The target is a Roadblock/LAMTOR2 domain-containing protein from Archaeoglobales.

Target sequence: MLSRIYQILSILDDPSLIFIGVFRIDGDPILVRCKDKIILLKIVDWLDGHIKASLDMIVAEELGEIGTKFKDLFVRLVPLSKTLVLVMIANEEMSLYKFEMDISSLRSALS

Starting nanobody, numbered sequentially along the chain: QVQLVEYGGGSVQAGGYLRLSCVASGSISRILEMGWYRQAPGKERELVASITTYGLIEYADSVKGRFTISRDNAKNTVYLQMNSLKPEDTAVYYCAARLFRNVRRLYWGQGTQVTVSS

All structures and binding outcomes here are computed rather than measured.

## Design 1: V103I and R104H

With the starting nanobody as the template, predicted affinity decreases after V103I and R104H in CDR3. I103 keeps valine's contacts with target V44 and D45 and adds L41. H104 trades arginine's salt bridge to target D45 for a hydrogen bond, and binder S50 loses its hydrogen bond to target K37. The weaker polar contacts may outweigh the added packing.

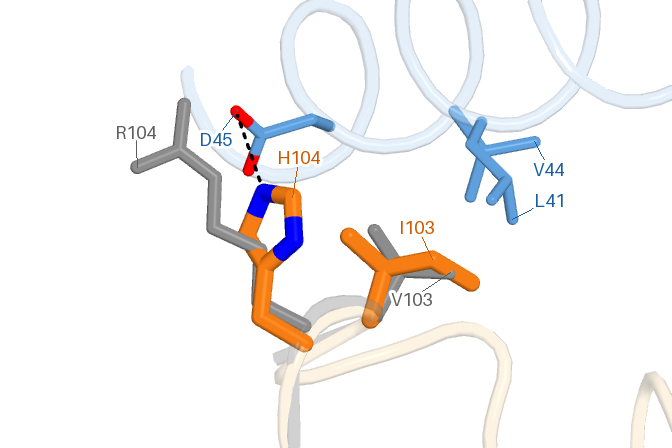
V103I and R104H near target L41, V44 and D45, with old side chains gray, new ones orange and target residues blue. Only one of the repeated predictions is pictured each time, with dashes for its possible hydrogen bonds; some don't hold up in repeat predictions, and the text doesn't count them.

## Design 2: L56D and V103Y

On this prediction, L56D in CDR2 and V103Y in CDR3 would make binding much weaker. In the template, L56 rests against target K37, and V103 against target V44 and D45. Aspartate could in principle pair with the lysine, but the variant has no reliable pose from which to judge either replacement.

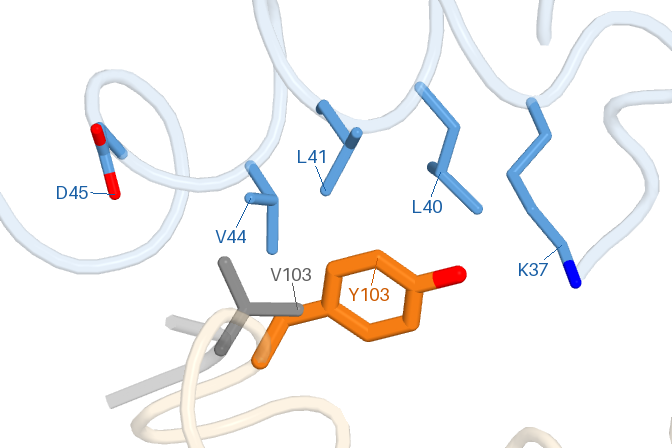
V103Y near target K37, L40, L41, V44 and D45.

## Design 3: N102R and V103A

The computed binding call for N102R and V103A in CDR3 is a large loss. N102 hydrogen-bonds to target D48 through the backbone, which needs no long, charged side chain, and alanine offers less surface than valine to target V44. The variant's placement is uncertain, so the cause stays open.

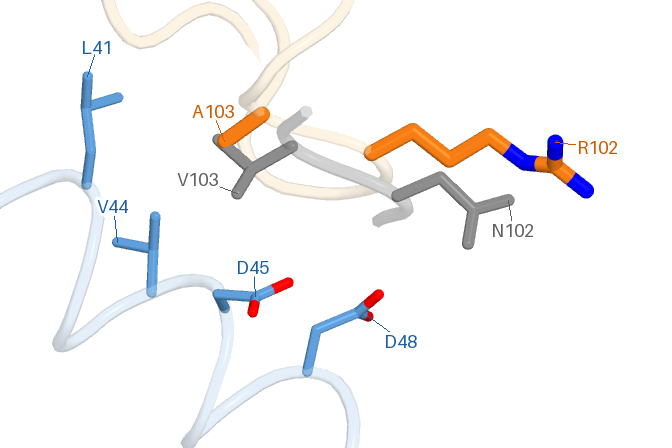
V103A and N102R near target L41, V44, D45 and D48.

## Design 4: Y54H and R98P

The binder bearing Y54H in CDR2 and R98P in CDR3 is predicted to engage the target far less tightly than the template does. Y54 lies against target strand residues L31 and R33, and R98 against L41 on the target helix. Histidine is smaller than tyrosine and proline restricts the backbone, but no dependable pose shows which matters.

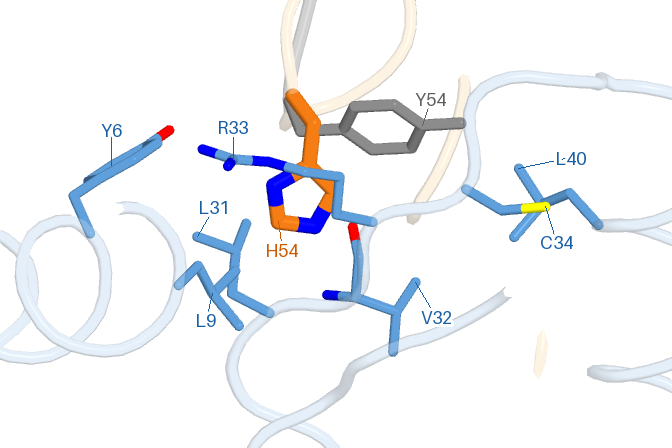
Y54H, with the variant laid onto the template's pose, near target L31, V32, R33 and L40.

## Design 5: F100I and V103Y

Predicted affinity falls sharply following F100I and V103Y in CDR3. The F100 ring covers a nonpolar patch of target F23, P29 and V44, with V103 also touching V44. Reshaping both side chains may spoil that fit, although the variant cannot be placed with confidence.

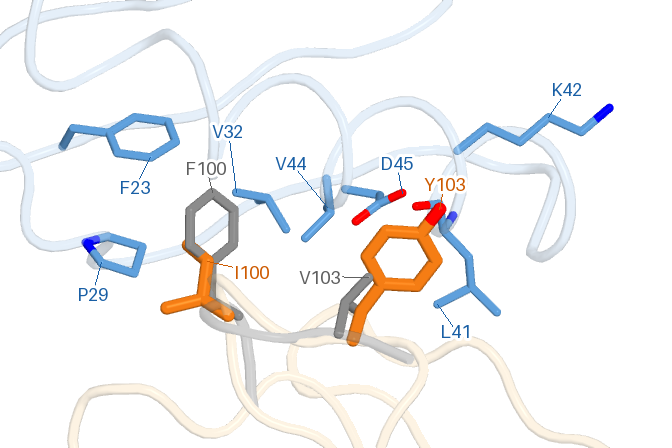
F100I and V103Y, with the variant laid onto the template's pose, near target F23, P29, V44 and D45.

## Design 6: S50R and Y54F

S50R and Y54F in CDR2 would make binding much weaker, as modelled. S50 hydrogen-bonds to target K37, so arginine brings bulk and positive charge toward a lysine. Y54F only removes a hydroxyl from the ring beside target L31 and R33. Repulsion is plausible, but there is no trustworthy pose to confirm it.

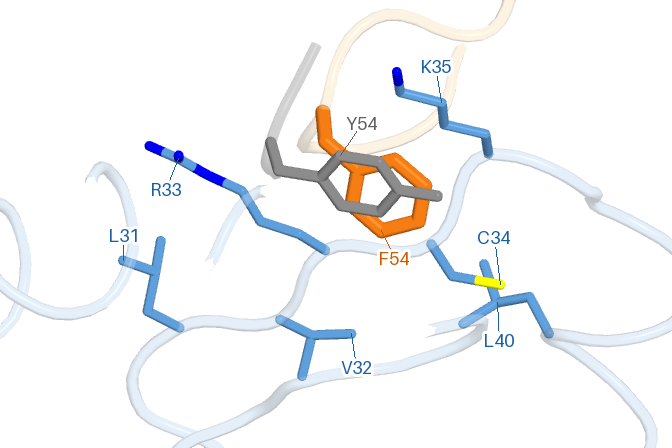
Y54F near target L31, V32, R33, C34 and L40.

## Design 7: E58D and V103M

For E58D in CDR2 and V103M in CDR3, the predicted call is a large loss. E58 forms a salt bridge with target K37 that the shorter aspartate may struggle to make. Methionine is longer and more flexible than the valine beside target V44 and D45. The pose is too uncertain to test either idea.

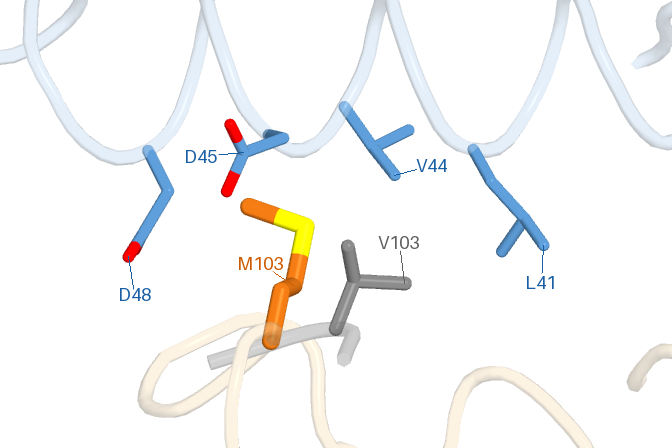
V103M near target L41, V44, D45 and D48.

## Design 8: Y54F and R104Y

With Y54F in CDR2 and R104Y in CDR3, the binder is predicted to engage the target more tightly than the template does. F54 leaves target L31, keeps R33 and gains V32, C34 and L40, a largely nonpolar setting that suits a ring without a hydroxyl. Y104 gives up the salt bridge to target D45 but lies against both D45 and L41. Binder L32 loses contact with target V44.

Broader nonpolar packing probably explains the gain, though neither replacement is isolated. This design becomes the template, and its tolerance of F54 casts suspicion on S50R in design 6.

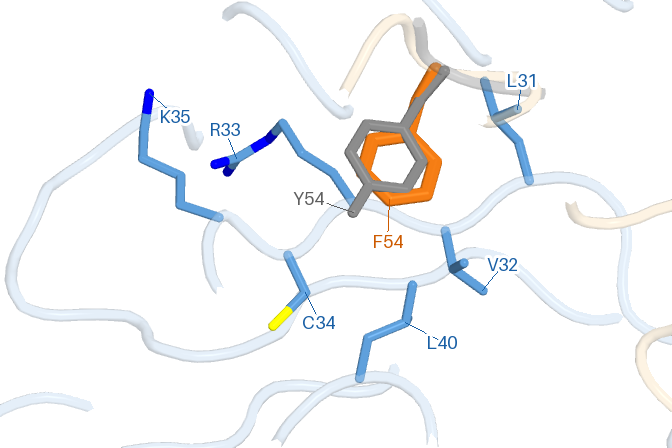
Y54F near target L31, V32, R33, C34 and L40.

## Design 9: R30S and R101W

Predicted affinity is roughly maintained following R30S in CDR1 and R101W in CDR3. Both give up salt bridges, R30's to target D28 and R101's to target D48. S30 makes no lasting contact, while W101 spreads over target F23, P29, L47, D48 and I51. Binder L56 also gains target D36, and binder F100 gains target F23. The gains and losses may cancel, and the template is unchanged.

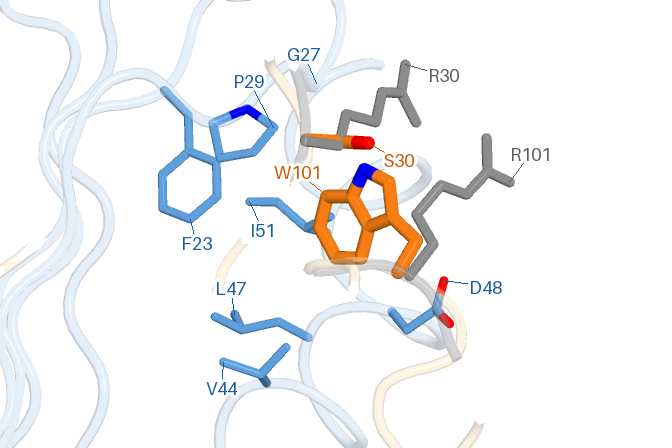
R101W and R30S, with target F23, P29, L47, D48 and I51.

## Design 10: E58W and R101W

On this prediction, E58W in CDR2 and R101W in CDR3 would make binding weaker. W101 covers target F23, G27, V44, L47, D48 and I51 and hydrogen-bonds to the G27 backbone. W58, however, only grazes target K37, where glutamate made a salt bridge, and binder Y104 loses target L41. With W101 well seated, the missing charge pair is the likelier cost.

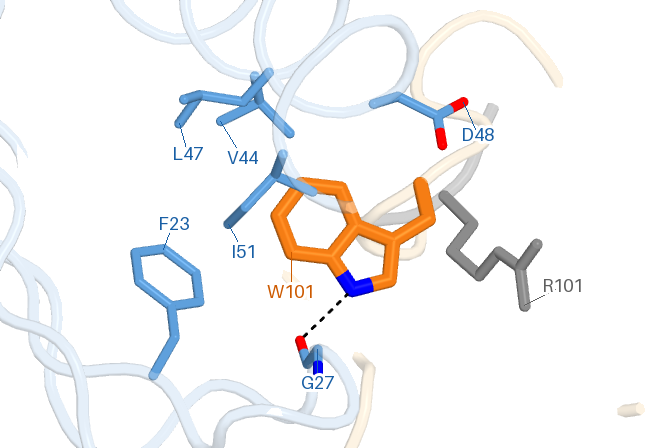
R101W near target F23, G27, V44, L47, D48 and I51.

## Design 11: L56F and Y104R

The computed call for L56F in CDR2 and Y104R in CDR3 is a large loss. F56 extends leucine's contacts with target K35 and K37 to C34, D36 and L40. Meanwhile binder F54 loses target R33 and C34, and binder E33 no longer packs against target K37, suggesting crowding. R104 regains the salt bridge to target D45 but gives up L41.

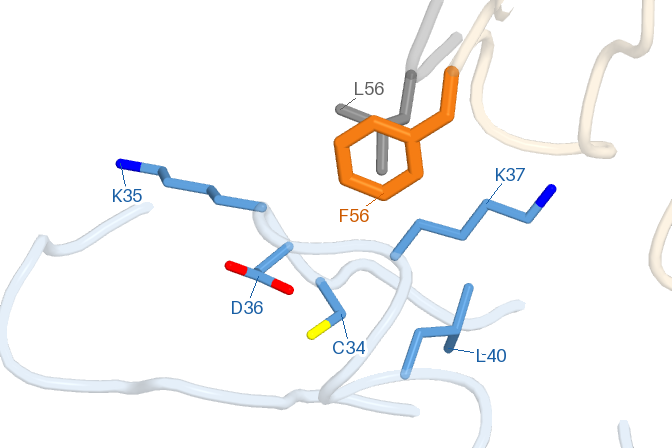
L56F near target C34, K35, D36, K37 and L40.

## Design 12: E58Y and R98I

The binder carrying E58Y in CDR2 and R98I in CDR3 is expected to engage the target far less tightly than the template does. R98 touches target L41 but sits near the like charge of K37, so isoleucine looks chemically reasonable. E58Y, though, removes a salt bridge to that lysine. No reliable pose separates the effects.

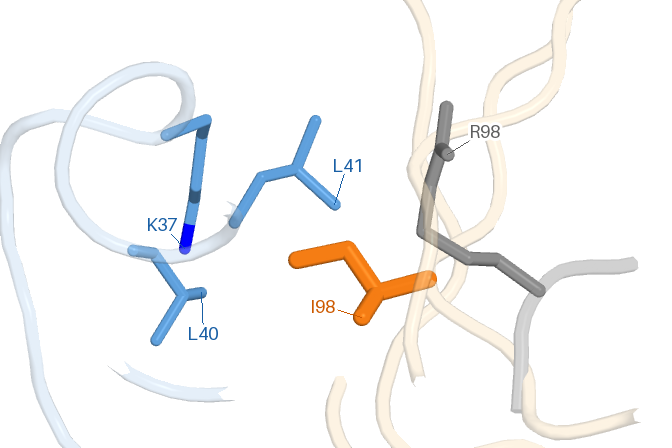
R98I near target K37, L40 and L41.

## Design 13: T53P and F100I

Modelled affinity drops steeply following T53P in CDR2 and F100I in CDR3. T53's backbone hydrogen bond to target Y6 disappears, and proline, which has no backbone NH, makes no steady contact. I100 keeps target P29 but exchanges V32 for V44. Binder F54 shifts from target R33 and C34 to P29, and binder L32 from target L40 to V44, suggesting a broader rearrangement.

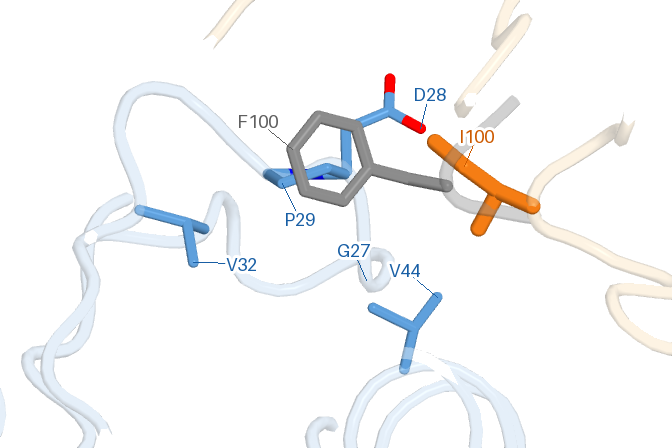
F100I near target G27, D28, P29, V32 and V44.

## Design 14: E33G and F100M

E33G in CDR1 and F100M in CDR3 are predicted to make binding much weaker. Glycine removes the side chain that lies along target K37 and forms a salt bridge with it. Methionine replaces the rigid ring against target P29 and V32 with a flexible chain. Either could matter, and the variant's pose remains unresolved.

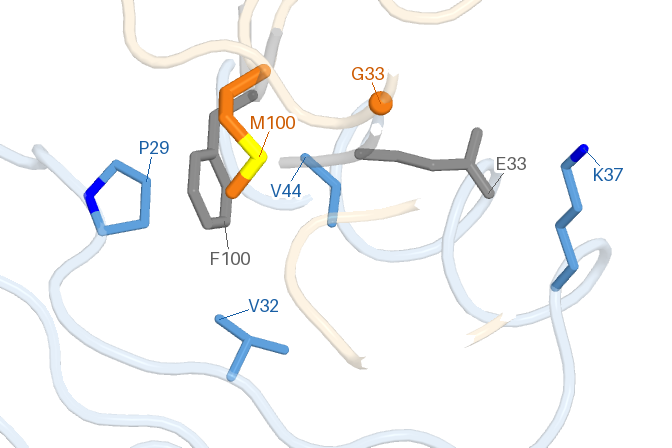
F100M and E33G near target P29, V32, K37 and V44.

## Design 15: F54L and Y104F

The predicted call for F54L in CDR2 and Y104F in CDR3 is a loss. L54 keeps target V32 and R33 but trades C34 and L40 for Y6 and L31. F104 retains tyrosine's contacts with target L41 and D45. The shift at position 54 is the more visible cause, although the missing hydroxyl at 104 may contribute.

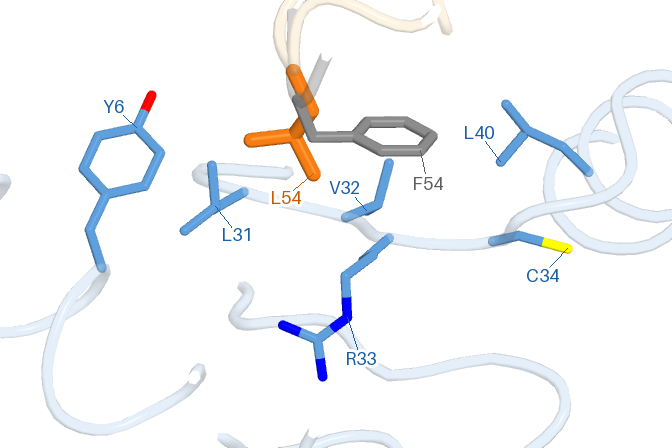
F54L near target Y6, L31, V32, R33, C34 and L40.

## Design 16: L32Y and F100T

With L32Y in CDR1 and F100T in CDR3, the modelled binder engages the target far less tightly than the template does. L32 meets target L40, and F100 meets target P29 and V32. Both replacements bring hydroxyls to nonpolar contacts and alter side-chain size. They may fit poorly, but no credible pose shows how.

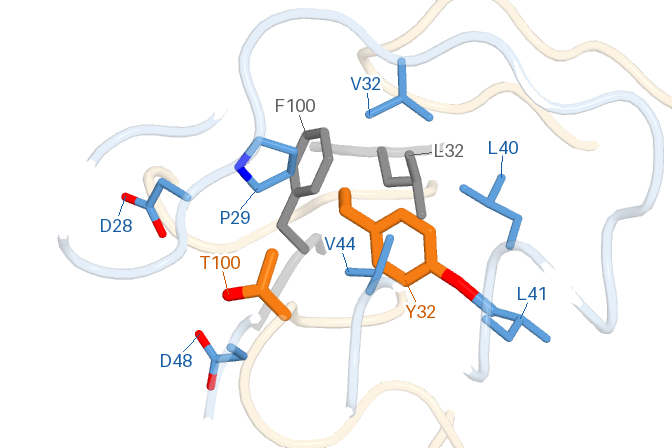
F100T and L32Y near target P29, V32, L40 and V44.

## Design 17: R101W and N102G

Predicted affinity increases following R101W and N102G in CDR3. W101 exchanges the salt bridge to target D48 for broad packing across F23, P29, V44, L47, D48 and I51. Where N102 only brushes target D48, G102 makes a backbone hydrogen bond to it. Binder L56 also gains target D36.

Glycine's flexibility may help the loop seat the large ring, and the salt bridges of binder R30 and E58, lost in designs 9 and 10, remain. Both replacements enter the template.

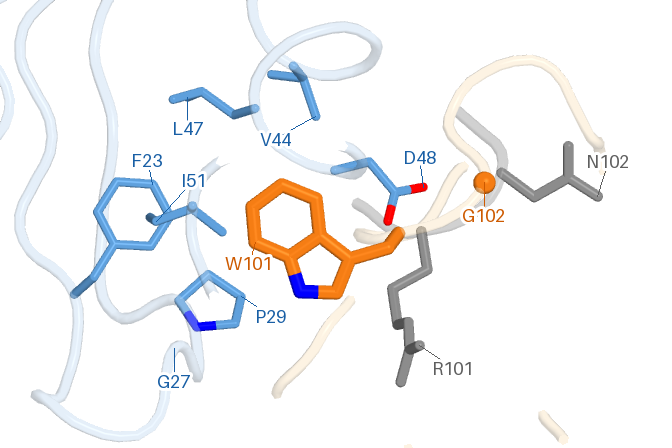
R101W and N102G near target F23, P29, V44, L47, D48 and I51.

## Design 18: F54E and L56F

On this prediction, F54E and L56F in CDR2 would make binding weaker. E54 touches target V32 and R33 but loses C34 and L40, and forms no salt bridge with the arginine. F56 adds target C34 to leucine's K35, D36 and K37, while binder E33 again stops packing against target K37. A charge probably suits this largely nonpolar spot less than a ring does.

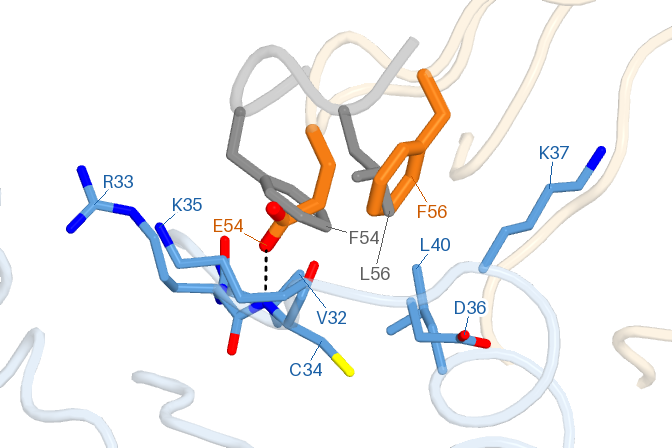
F54E and L56F near target V32, R33, C34, K37 and L40.

## Design 19: L56Y and Y104K

The computed call for L56Y in CDR2 and Y104K in CDR3 is a large loss. Y56 keeps target K37 but loses K35 and D36. K104 forms a salt bridge with target D45 and gives up L41. Binder F54 slips from target R33, C34 and L40 to L31. As in design 11, a ring at 56 and a positive charge at 104 together appear to unsettle the packing.

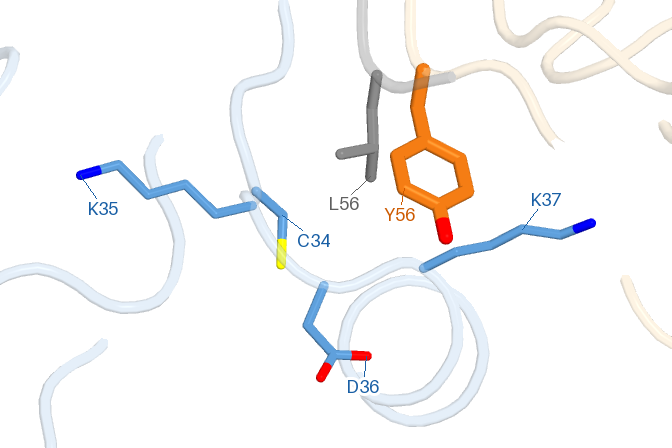
L56Y near target C34, K35, D36 and K37.

## The overall best design

Design 17 is the best overall, carrying Y54F, R101W, N102G and R104Y. Its predicted binding is far stronger than the starting nanobody's, and its interface is modelled with confidence.

Final sequence: QVQLVEYGGGSVQAGGYLRLSCVASGSISRILEMGWYRQAPGKERELVASITTFGLIEYADSVKGRFTISRDNAKNTVYLQMNSLKPEDTAVYYCAARLFWGVYRLYWGQGTQVTVSS

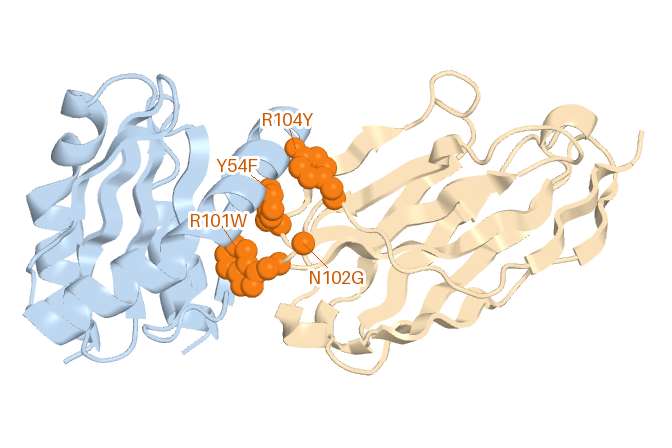
The whole final complex, with the target pale blue, the binder pale orange and side chains that differ from the start as orange spheres.

## What this target wants

The predictions favor aromatic side chains over the target's nonpolar surfaces. Binder F54 covers target V32, R33, C34 and L40. Binder F100 and W101 share target F23, P29 and V44, with W101 reaching L47 and I51 and its neighbor G102 bonding to target D48 through the backbone. Along the target helix at L41 and D45, compact V103 and aromatic Y104 are preferred.

They also favor keeping the polar anchors: binder E33, E58 and small S50 around target K37, and binder R30 opposite target D28. Moderately sized leucines suit binder positions 32 and 56.

Designs fare worse when they replace F100, V103 or either anchoring glutamate, put rings at 56, introduce proline at 53 or 98, or trade Y104 for a salt bridge. Every replacement was tried in a pair, so these preferences are inferences about individual positions.